# Reading a Nanobody Interface on a Nucleotidyl Transferase Domain

The target is a polymerase nucleotidyl transferase domain-containing protein from the Parcubacteria group; the sequence used may be a single domain of it. Proteins of this family transfer nucleotides onto other molecules. The binder is a nanobody, a single antibody domain that makes most of its contacts through three loops, CDR1, CDR2 and CDR3. The structures and the rankings alike came from a computational model that scored predicted interfaces, and nothing here was measured.

Target sequence: MSQLSKQDKNALDEFKKKLADSSKYDLPNLILFGSKARGNARKNSDLDLLIIFKKLTPQKRWLVSDLATEIFLEREIDISPHVYSKKEYEDFLKLQTPFTLSIKKEGITV

Starting nanobody: QVQLVESGGGLVQPGRSLRLSCAASGYDFELFSYAWYRQAPGKQRELVASINFFGDTDYADSVKGRFTISRDNGKNTVYLQMNSLKPEDTAVYYCNVGFRLYWGQGTQVTVSS

The predicted pose of the binder on its target:
Amino acid sequence: MSQLSKQDKNALDEFKKKLADSSKYDLPNLILFGSKARGNARKNSDLDLLIIFKKLTPQKRWLVSDLATEIFLEREIDISPHVYSKKEYEDFLKLQTPFTLSIKKEGITV
Amino acid sequence: QVQLVESGGGLVQPGRSLRLSCAASGYDFELFSYAWYRQAPGKQRELVASINFFGDTDYADSVKGRFTISRDNGKNTVYLQMNSLKPEDTAVYYCNVGFRLYWGQGTQVTVSS
């Protein structure tokens, strides 16, 4: 299992806190995936996050994008968000592609 | 750090128009989303209109067709054009960046005969 750097953990913690503060009534689930979840990240690899809201609105997508931008400007850590509603995520998993199977195997709830 | 200052509120008769301005200061104005919220006495603050980096907009159902949000990246300013005002639009209006819990003083809009 890859270890997140201290800088990665600090960025992720701030991202989670700010997201929770702005999404009080629909607190999303976050799943780390990709190379940092697998433990084979290259230098400067993104933090790949699935972000799953119970219900999705344009404003929630824009909030997530703005927060990722803010974290990059402040900490130079690149968070790559992938935003779904719960229904979209469940439908996505039904496709059973190599990608969705890798999320099931290697994804880390954070 | 982005600071936001709202202006343009006032007392108007029903059916009239107002244009609210939100002057933003700070780094990287053009990279973020902006929104207008409003809060009537005794009610919760509600989202009225929003605009993202690309200029895509979204509106509360109660204001669709009457209100228009816009941004001027050259002037670091977000606008809310409010047409066909109704007494139900009476509220303090707040500008917001990034849908965060940062609130300024707001600007009062009162629609009354």
């Amino acid at each position: 299992m890859s270890q997140l750097s201290k800088q990665d953990k600090n960025a992720l913690d701030e991202f989670k806190k700010k997201l929770a503060d702005s999404s009080k009534y629909d607190l999303p689930n976050l799943i780390l995936f990709g190379s940092k979840a697998r433990g084979n990240a290259r230098k400067n690899s993104d933090l790949d996050l699935l972000i799953i809201f119970k219900k999705l609105t344009p404003q929630k997508r824009w909030l997530v994008s703005d927060l990722a931008t803010e974290i990059f400007l402040e900490r130079e850590i690149d968070i790559s968000p992938h935003v779904y509603s719960k229904k979209e995520y469940e439908d996505f998993l039904k496709l059973q592609t190599p990608f969705t199977l890798s999320i099931k195997k290697e994804g880390i709830t954070v | 750090q982005v600071q936001l200052v709202e202006s343009g509120g006032g007392l108007v008769q029903p059916g009239r128009s107002l244009r609210l301005s939100c002057a933003a200061s700070g780094y990287d104005f053009e990279l973020f989303s902006y929104a207008w919220y409003r809060q009537a006495p005794g009610k919760q603050r509600e989202l009225v209109a929003s605009i993202n980096f690309f200029g895509d907009t979204d509106y509360a159902d109660s204001v669709k067709g009457r209100f228009t949000i816009s941004r001027d990246n050259g002037k670091n300013t977000v606008y809310l054009q409010m047409n066909s005002l109704k007494p139900e639009d009476t509220a303090v209006y707040y500008c917001n960046v990034g849908f965060r819990l940062y609130w300024g003083q707001g600007t009062q809009v009162t629609v009354s005969s």

Residues are numbered sequentially along each chain, so the nanobody numbers do not follow an antibody scheme.

The site lies mostly on helices of the target. Its center is mixed: W62, L63 and L67 offer greasy surface, Q59 offers polar groups, and D66 and E70 carry negative charge. T69 and L73 lie toward one side, and S22, S23 and the positively charged K24 toward another.

In the starting model, CDR1 placed L31 and F32 against T69 and L73, while S33 hydrogen-bonded to D66. In CDR2, S50 and D58 hydrogen-bonded to Q59, and N52 and D56 lay against W62. In CDR3, F99 covered Q59, W62 and L63, R100 formed a salt bridge with E70, and L101 rested on D21. Each trial below was judged against the working design, meaning the best design up to that point.

## Trial 1: D28->H, G98->A, R100->L

This trial changed D28 in CDR1 and both G98 and R100 in CDR3. The variant ranked far lower than the starting design, which remained the working design. Before the change, D28 and G98 made only marginal contact with the target, whereas R100 paired with E70 and lay along L67, with the like-charged K18 nearby. The model found no dependable placement for the variant. Leucine has no charge to offer E70, which may have contributed, but the three substitutions cannot be separated.

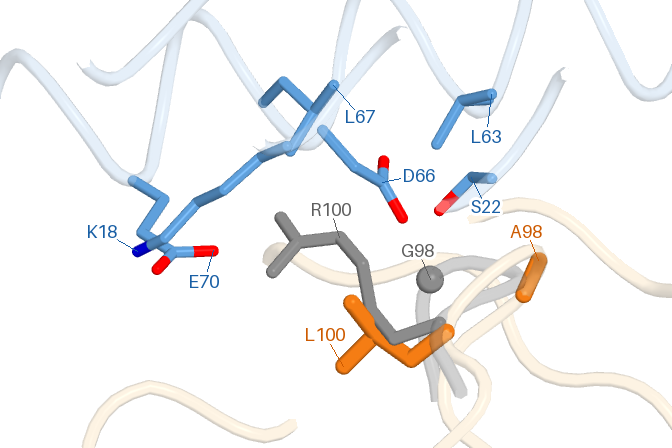
R100->L and G98->A overlaid on the earlier pose, with the old side chains gray, the new ones orange, and target residues including L67 and E70 blue. Throughout, dashed lines are the polar contacts of just the one model drawn; the description keeps to bonds found in a majority of the models.

## Trial 2: S50->L, G98->A

Here S50 in CDR2 became leucine, and G98 again became alanine. The pair was strongly disfavored by the calculation, and the working design stood. S50 had hydrogen-bonded to Q59 and rested against W62; with both changes present, the predicted complex lost any reliable arrangement. Leucine cannot hydrogen-bond through its side chain, a likely handicap beside Q59, though the share due to G98->A is unknown.

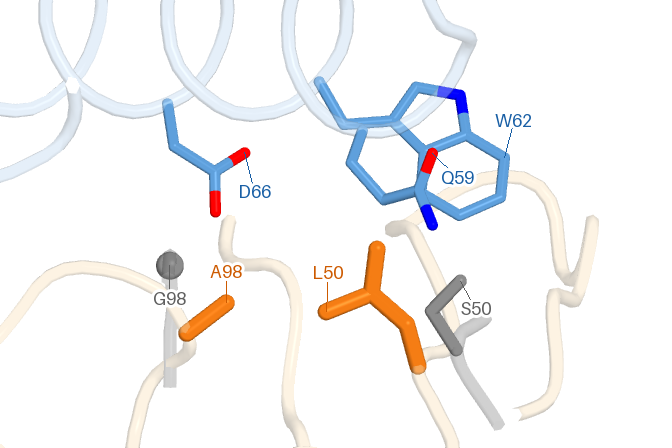
S50->L and G98->A, shown with target residues Q59, W62 and D66.

## Trial 3: F53->S, G98->N

This trial replaced F53 in CDR2 with serine and G98 in CDR3 with asparagine. The variant scored above the starting design and became the working design. Residue 53 had no lasting contact with the target before or after. Residue 98 changed more: N98 lay against D66 and hydrogen-bonded to E70, where glycine had made only marginal contact. R100 gave up its packing on L67. The new polar side chain probably helped in this polar part of the site, but F53->S came with it, so the gain belongs to the pair.

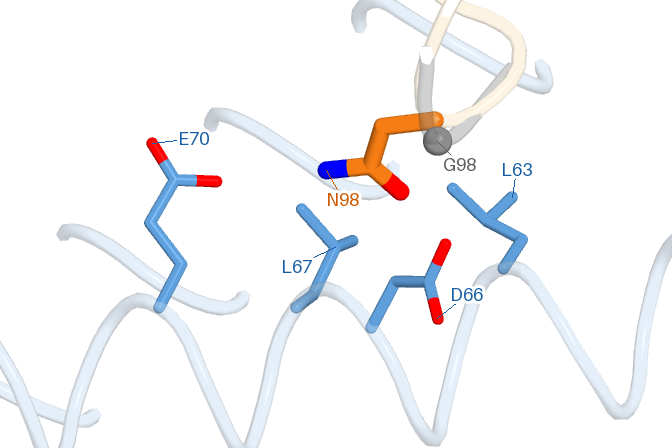
G98->N, shown with target residues L63, D66, L67 and E70.

## Trial 4: N98->G, F99->L, R100->L

Three neighbors in CDR3 changed together, with N98 returning to glycine. The result ranked far below the working design, which was kept. In that design N98 touched D66 and E70, F99 covered Q59, W62 and L63, and R100 held its salt bridge with E70. No trustworthy pose emerged for the variant. Two of the substitutions removed polar or charged groups that had faced E70, a plausible source of the loss; the trial does not show how F99->L would fare by itself.

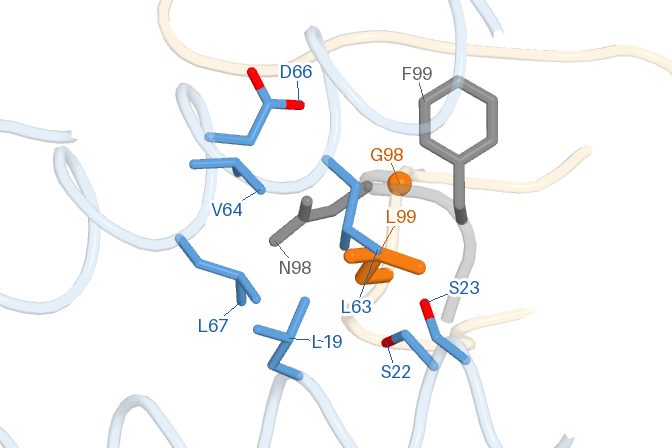
F99->L and N98->G overlaid on the earlier pose, with target residues including S22, L63, D66 and L67.

## Trial 5: L101->D

L101, toward the end of CDR3, became aspartate. The variant scored level with the working design, and the substitution was not carried forward. L101 had rested on D21; D101 instead formed a salt bridge with K24, and the backbone of N98 gained a hydrogen bond to S22. Elsewhere, F32 lost its contacts with D66 and T69, and D56 lost W62. The new charge pair is sensible chemistry, and the losses elsewhere may have offset it.

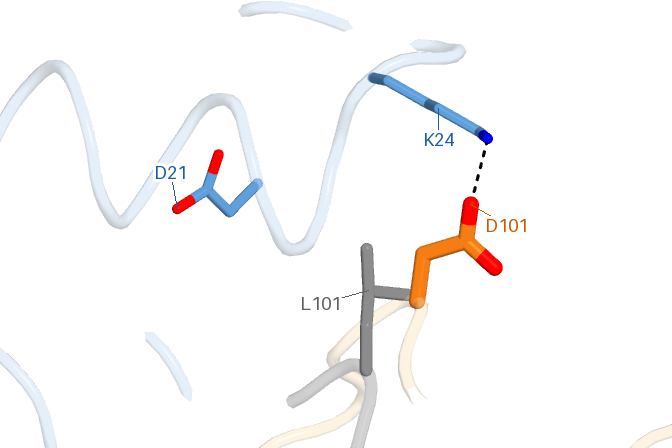
L101->D, shown with target residues D21 and K24.

## Trial 6: L31->V, S50->T, N98->T

One residue in each CDR changed: L31 to valine, and S50 and N98 to threonine. The calculation heavily disfavored the combination, so the working design was unchanged. L31 had packed on T69, S50 had bonded to Q59 beside W62, and N98 had engaged D66 and E70. The variant gave no pose worth trusting. These are modest changes, and threonine can still hydrogen-bond, so the contacts do not explain so large a drop or show which substitution caused it.

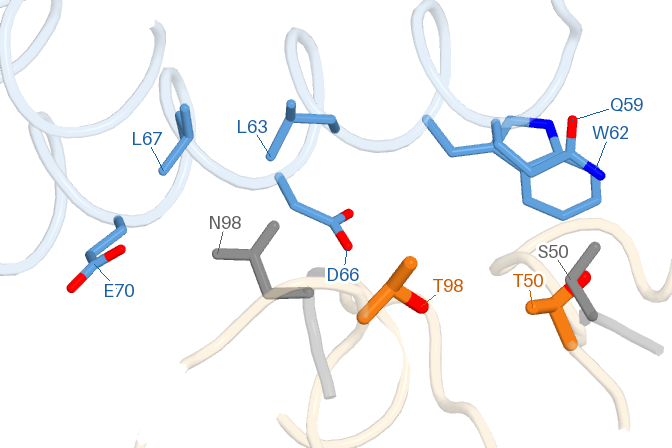
N98->T and S50->T, shown with target residues including Q59, W62, D66 and E70.

## Trial 7: S33->Y

S33 in CDR1 was replaced by tyrosine, with nothing else altered. The variant ranked far lower, and the working design stayed in place. S33 had hydrogen-bonded to D66 through its backbone as well as its side chain. With tyrosine, the model no longer produced a convincing complex. Tyrosine keeps a hydroxyl group, so its much greater size is the likelier problem.

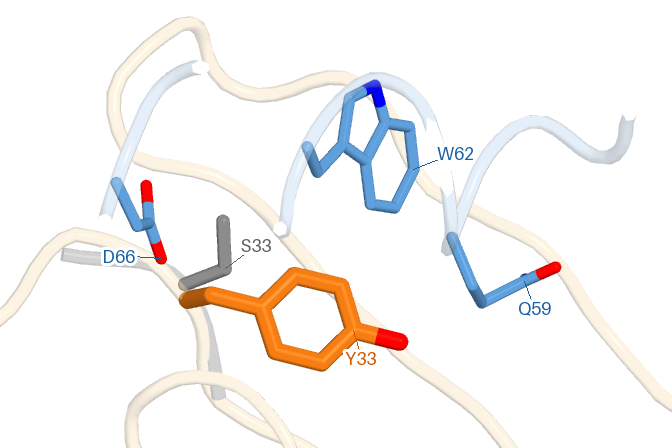
S33->Y overlaid on the earlier pose, with target residues Q59, W62 and D66.

## Trial 8: F99->L

F99 in CDR3 became leucine, this time alone. The substitution was favored by the calculation and entered the working design. Phenylalanine had packed on Q59, W62 and L63. Leucine kept Q59 and L63, exchanged W62 for K60, and made a backbone hydrogen bond to S22. Its neighbor N98 turned from D66 and E70 to Q59, packing there and hydrogen-bonding to that residue's backbone, while F32 lost T69. A smaller, still greasy side chain appears to have suited this spot and allowed the loop to resettle.

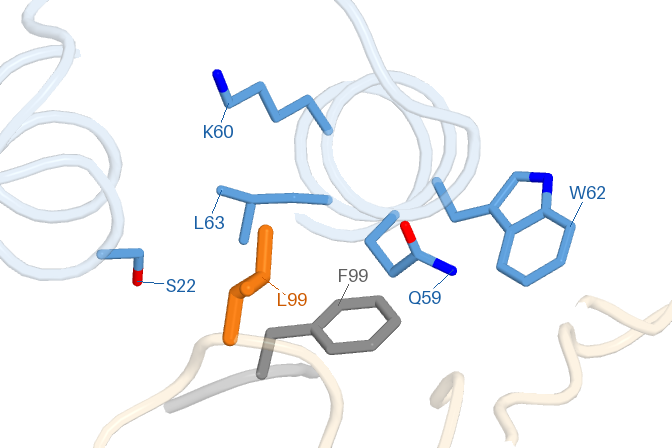
F99->L, shown with target residues S22, Q59, K60, W62 and L63.

## Trial 9: N98->K

Asparagine 98 gave way to lysine as a single substitution. The variant scored far below the working design, which was retained. N98 had been packing on Q59 and hydrogen-bonding to its backbone; the lysine variant had no settled pose. Lysine is longer than asparagine and carries a positive charge, and its extra length may not have fitted the space beside Q59.

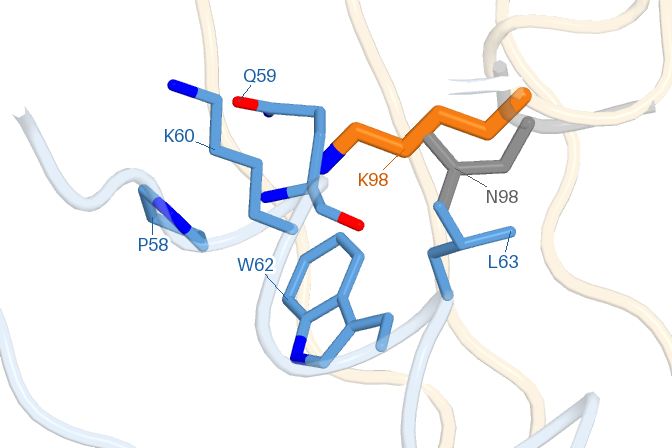
N98->K overlaid on the earlier pose, with target residues including Q59, K60 and W62.

## Trial 10: N98->T, L99->T, R100->H

Three consecutive CDR3 residues changed, two to threonine and one to histidine. The variant ranked lower than the working design, a plain loss, and was set aside. This time the contacts could be compared. T98 kept only a backbone hydrogen bond to S22 in place of asparagine's contacts with Q59. T99 packed on D66 and L67, where L99 had covered Q59, K60 and L63. H100 had no lasting contact, so the salt bridge with E70 was gone. F32 regained T69, D58 packed on Q59 and L101 on S22. Histidine is usually uncharged near neutral pH, which makes the lost salt bridge one reasonable cause among the three changes.

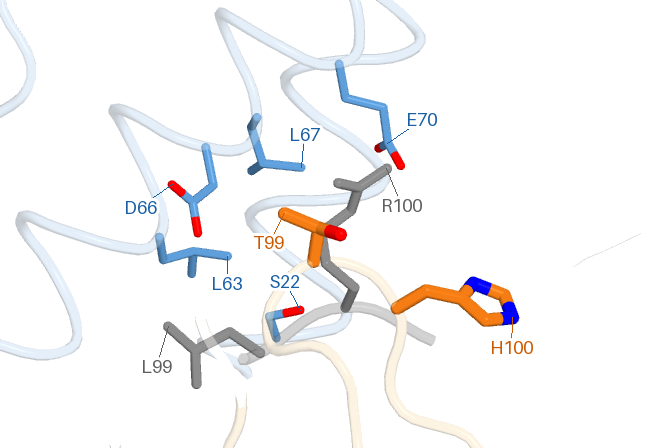
L99->T and R100->H, with the old binder overlaid on the new pose and target residues including S22, L63, D66 and E70.

## Trial 11: T57->D, L99->M, L101->D

This trial combined T57->D in CDR2 with L99->M and L101->D in CDR3. The combination scored above the working design and replaced it. Residue 57 made marginal contact with W62 both before and after. M99 kept the backbone hydrogen bond to S22 and the packing on Q59, K60 and L63, and reached S23 as well. D101 formed a salt bridge with K24, where leucine had only grazed D21. L31 and F32 both packed on T69 again, and R100 no longer sat near K18. Methionine's long, flexible, greasy side chain may have helped, but the trial does not divide the gain among the substitutions.

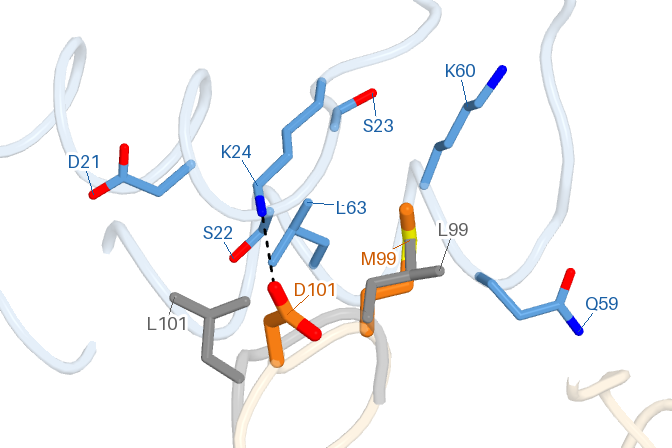
L99->M and L101->D, shown with target residues including S22, S23, K24 and L63.

## Trial 12: L31->K

L31 in CDR1 became lysine. The variant was neither favored nor disfavored by the calculation, and leucine stayed in the working design. Both residues packed on T69, and lysine gained no charged partner. The greasy stretch of lysine's side chain can probably stand in for leucine here.

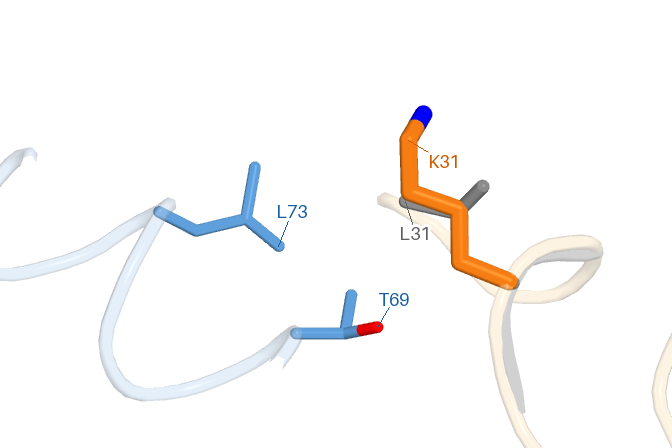
L31->K, shown with target residues T69 and L73.

## Trial 13: F32->L, S50->N, D58->E

F32 in CDR1 became leucine, while S50 and D58 in CDR2 became asparagine and glutamate. The trio ranked far lower, leaving the working design as it was. L32 kept D66 and E70 but lost T69. N50 still packed on Q59 and W62, and E58 touched the target's P58 and W62, yet neither kept the hydrogen bond to Q59 that S50 and D58 had made. Both replacements are larger than the originals, which may have disturbed that bonding; the contribution of F32->L remains open.

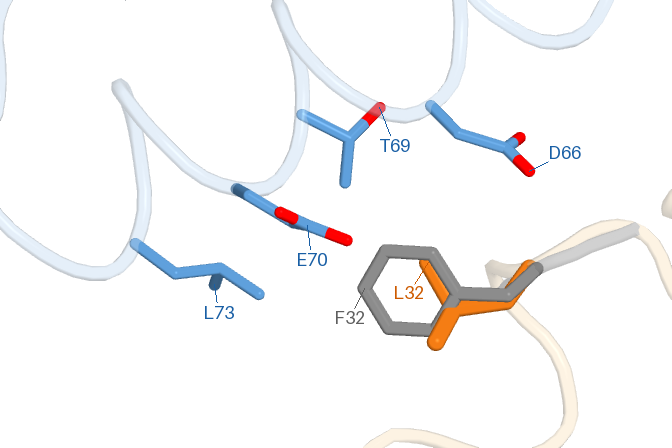
F32->L, shown with target residues D66, T69, E70 and L73.

## Trial 14: D28->N, S33->R, I51->K

Two CDR1 residues, D28 and S33, and I51 in CDR2 changed together. The variant was strongly disfavored by the calculation and was not adopted. D28 had packed on L73, S33 had hydrogen-bonded to D66, and I51 had scarcely met W62. No stable prediction of the complex followed. Arginine's charge could in principle attract D66, so its bulk in place of small serine is the likelier fault at position 33, though the other changes may also have mattered.

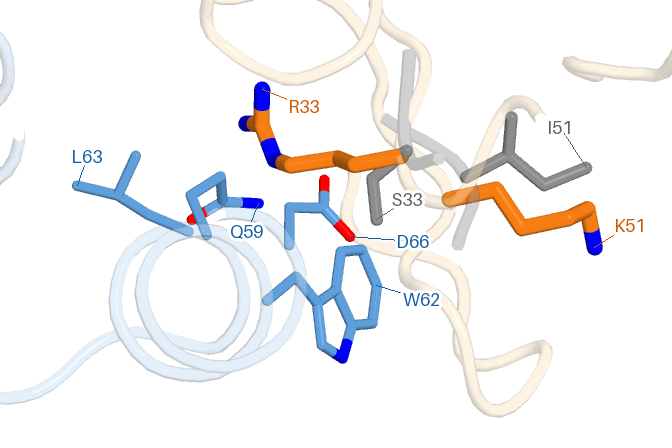
S33->R and I51->K overlaid on the earlier pose, with target residues Q59, W62, L63 and D66.

## Trial 15: D58->G

D58 in CDR2 became glycine, with no other change. The variant scored far below the working design, which was kept. D58 had packed on the target's P58 and hydrogen-bonded to Q59; with glycine the model could not place the binder reliably. Glycine has no side chain to make either contact, which probably accounts for much of the loss.

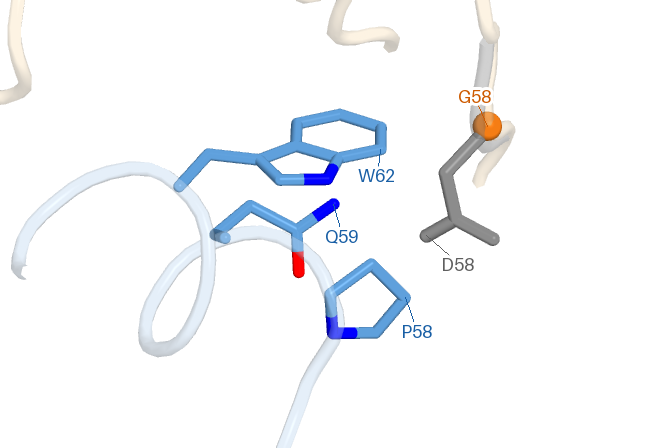
D58->G overlaid on the earlier pose, with target residues P58, Q59 and W62.

## Trial 16: D58->G, R100->Y

The same glycine was paired with tyrosine in place of R100. Again the variant ranked far lower, and the working design did not change. The contacts at stake were those of D58 with P58 and Q59, and the salt bridge from R100 to E70. The prediction again lacked a credible pose. Tyrosine cannot replace arginine's positive charge, but D58->G had fared just as badly alone, so this trial says little about position 100.

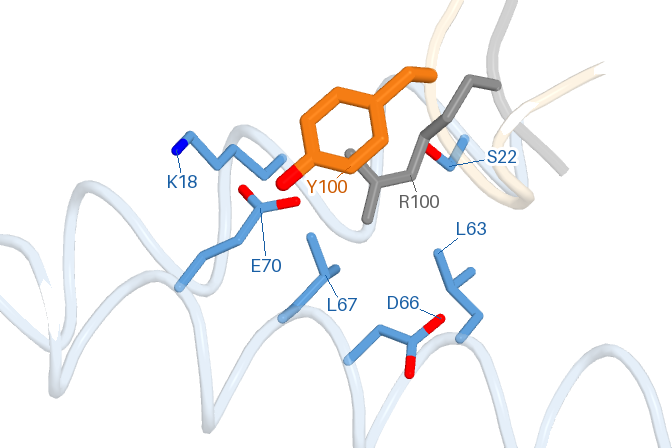
R100->Y overlaid on the earlier pose, with target residues including L63, D66, L67 and E70.

## Trial 17: N98->Y

N98 was replaced by tyrosine alone. The calculation disfavored the substitution by a wide margin, and asparagine remained. As before, N98 had packed on Q59 and hydrogen-bonded to its backbone, and the tyrosine variant had no firm placement. Tyrosine has a polar hydroxyl, so its size is again the more likely obstacle.

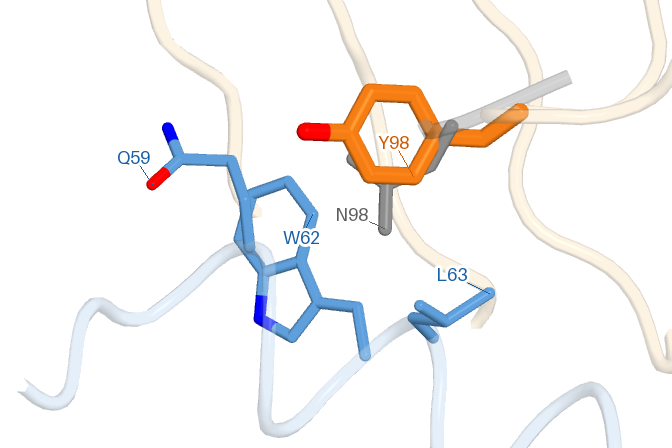
N98->Y, shown with target residues Q59, W62 and L63.

## Trial 18: N52->M, N98->F

N52 in CDR2 became methionine, and N98 became phenylalanine. The pair scored far below the working design, which was left intact. N52 had rested on W62, and N98 had held Q59. The model again failed to commit to a pose. Phenylalanine is bulky and cannot hydrogen-bond through its side chain, a probable disadvantage beside Q59; the effect of N52->M cannot be told apart.

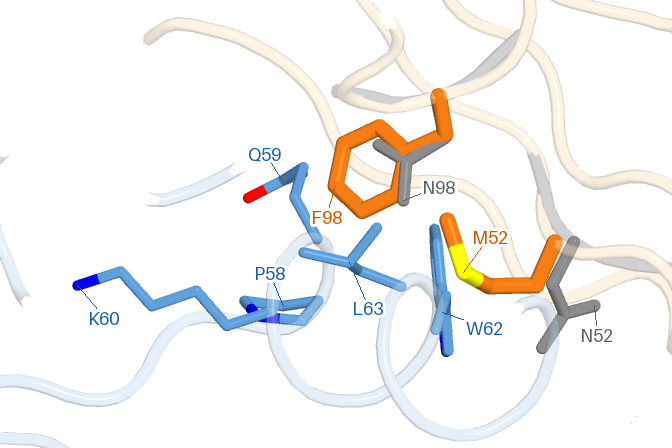
N98->F and N52->M overlaid on the earlier pose, with target residues including P58, Q59 and W62.

## The final design

The best design was the one reached in Trial 11. It differs from the start by F53->S, T57->D, G98->N, F99->M and L101->D, and it ranked far higher than the start in the calculation, with a confident predicted interface.

Final nanobody: QVQLVESGGGLVQPGRSLRLSCAASGYDFELFSYAWYRQAPGKQRELVASINSFGDDDYADSVKGRFTISRDNGKNTVYLQMNSLKPEDTAVYYCNVNMRDYWGQGTQVTVSS

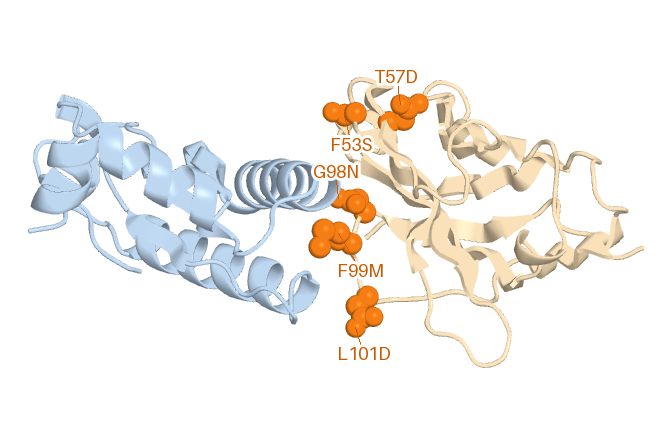
The whole final complex, with the target pale blue, the binder pale orange, and the side chains that differ from the start as orange spheres.

## What this target wants from a binder

The predictions favor a binder that covers the greasy center of the site while answering the polar and charged groups around it. Binder position 99 carries much of that cover. It needs a flexible, greasy side chain: leucine alone ranked above phenylalanine, and methionine appeared in the best combination, while threonine appeared only in a losing group.

Position 98 favors asparagine, which can bond to the backbone of Q59. Lysine and tyrosine each failed there alone. Alanine, threonine and phenylalanine lost in company, as did a return to glycine, so the case against them is weaker.

Positions 33 and 58 look demanding. Small serine at 33 serves D66, and tyrosine alone was costly. Aspartate at 58 serves Q59, and its removal alone was equally costly. Serine at 50 also serves Q59, and every variant containing a replacement ranked far lower, though always alongside other changes.

Charge should match the target. Arginine at 100 pairs with E70, and every group that replaced it lost, although none tested it alone. Aspartate at 101 pairs with K24, but by itself it brought no gain in the earlier design. Position 31 is more tolerant, since leucine and lysine ranked alike.

What the predictions advise against is bulk at 33 or 98 and the loss of the side chain at 58. Giving up the positive charge at 100 also looks unwise, with less certainty.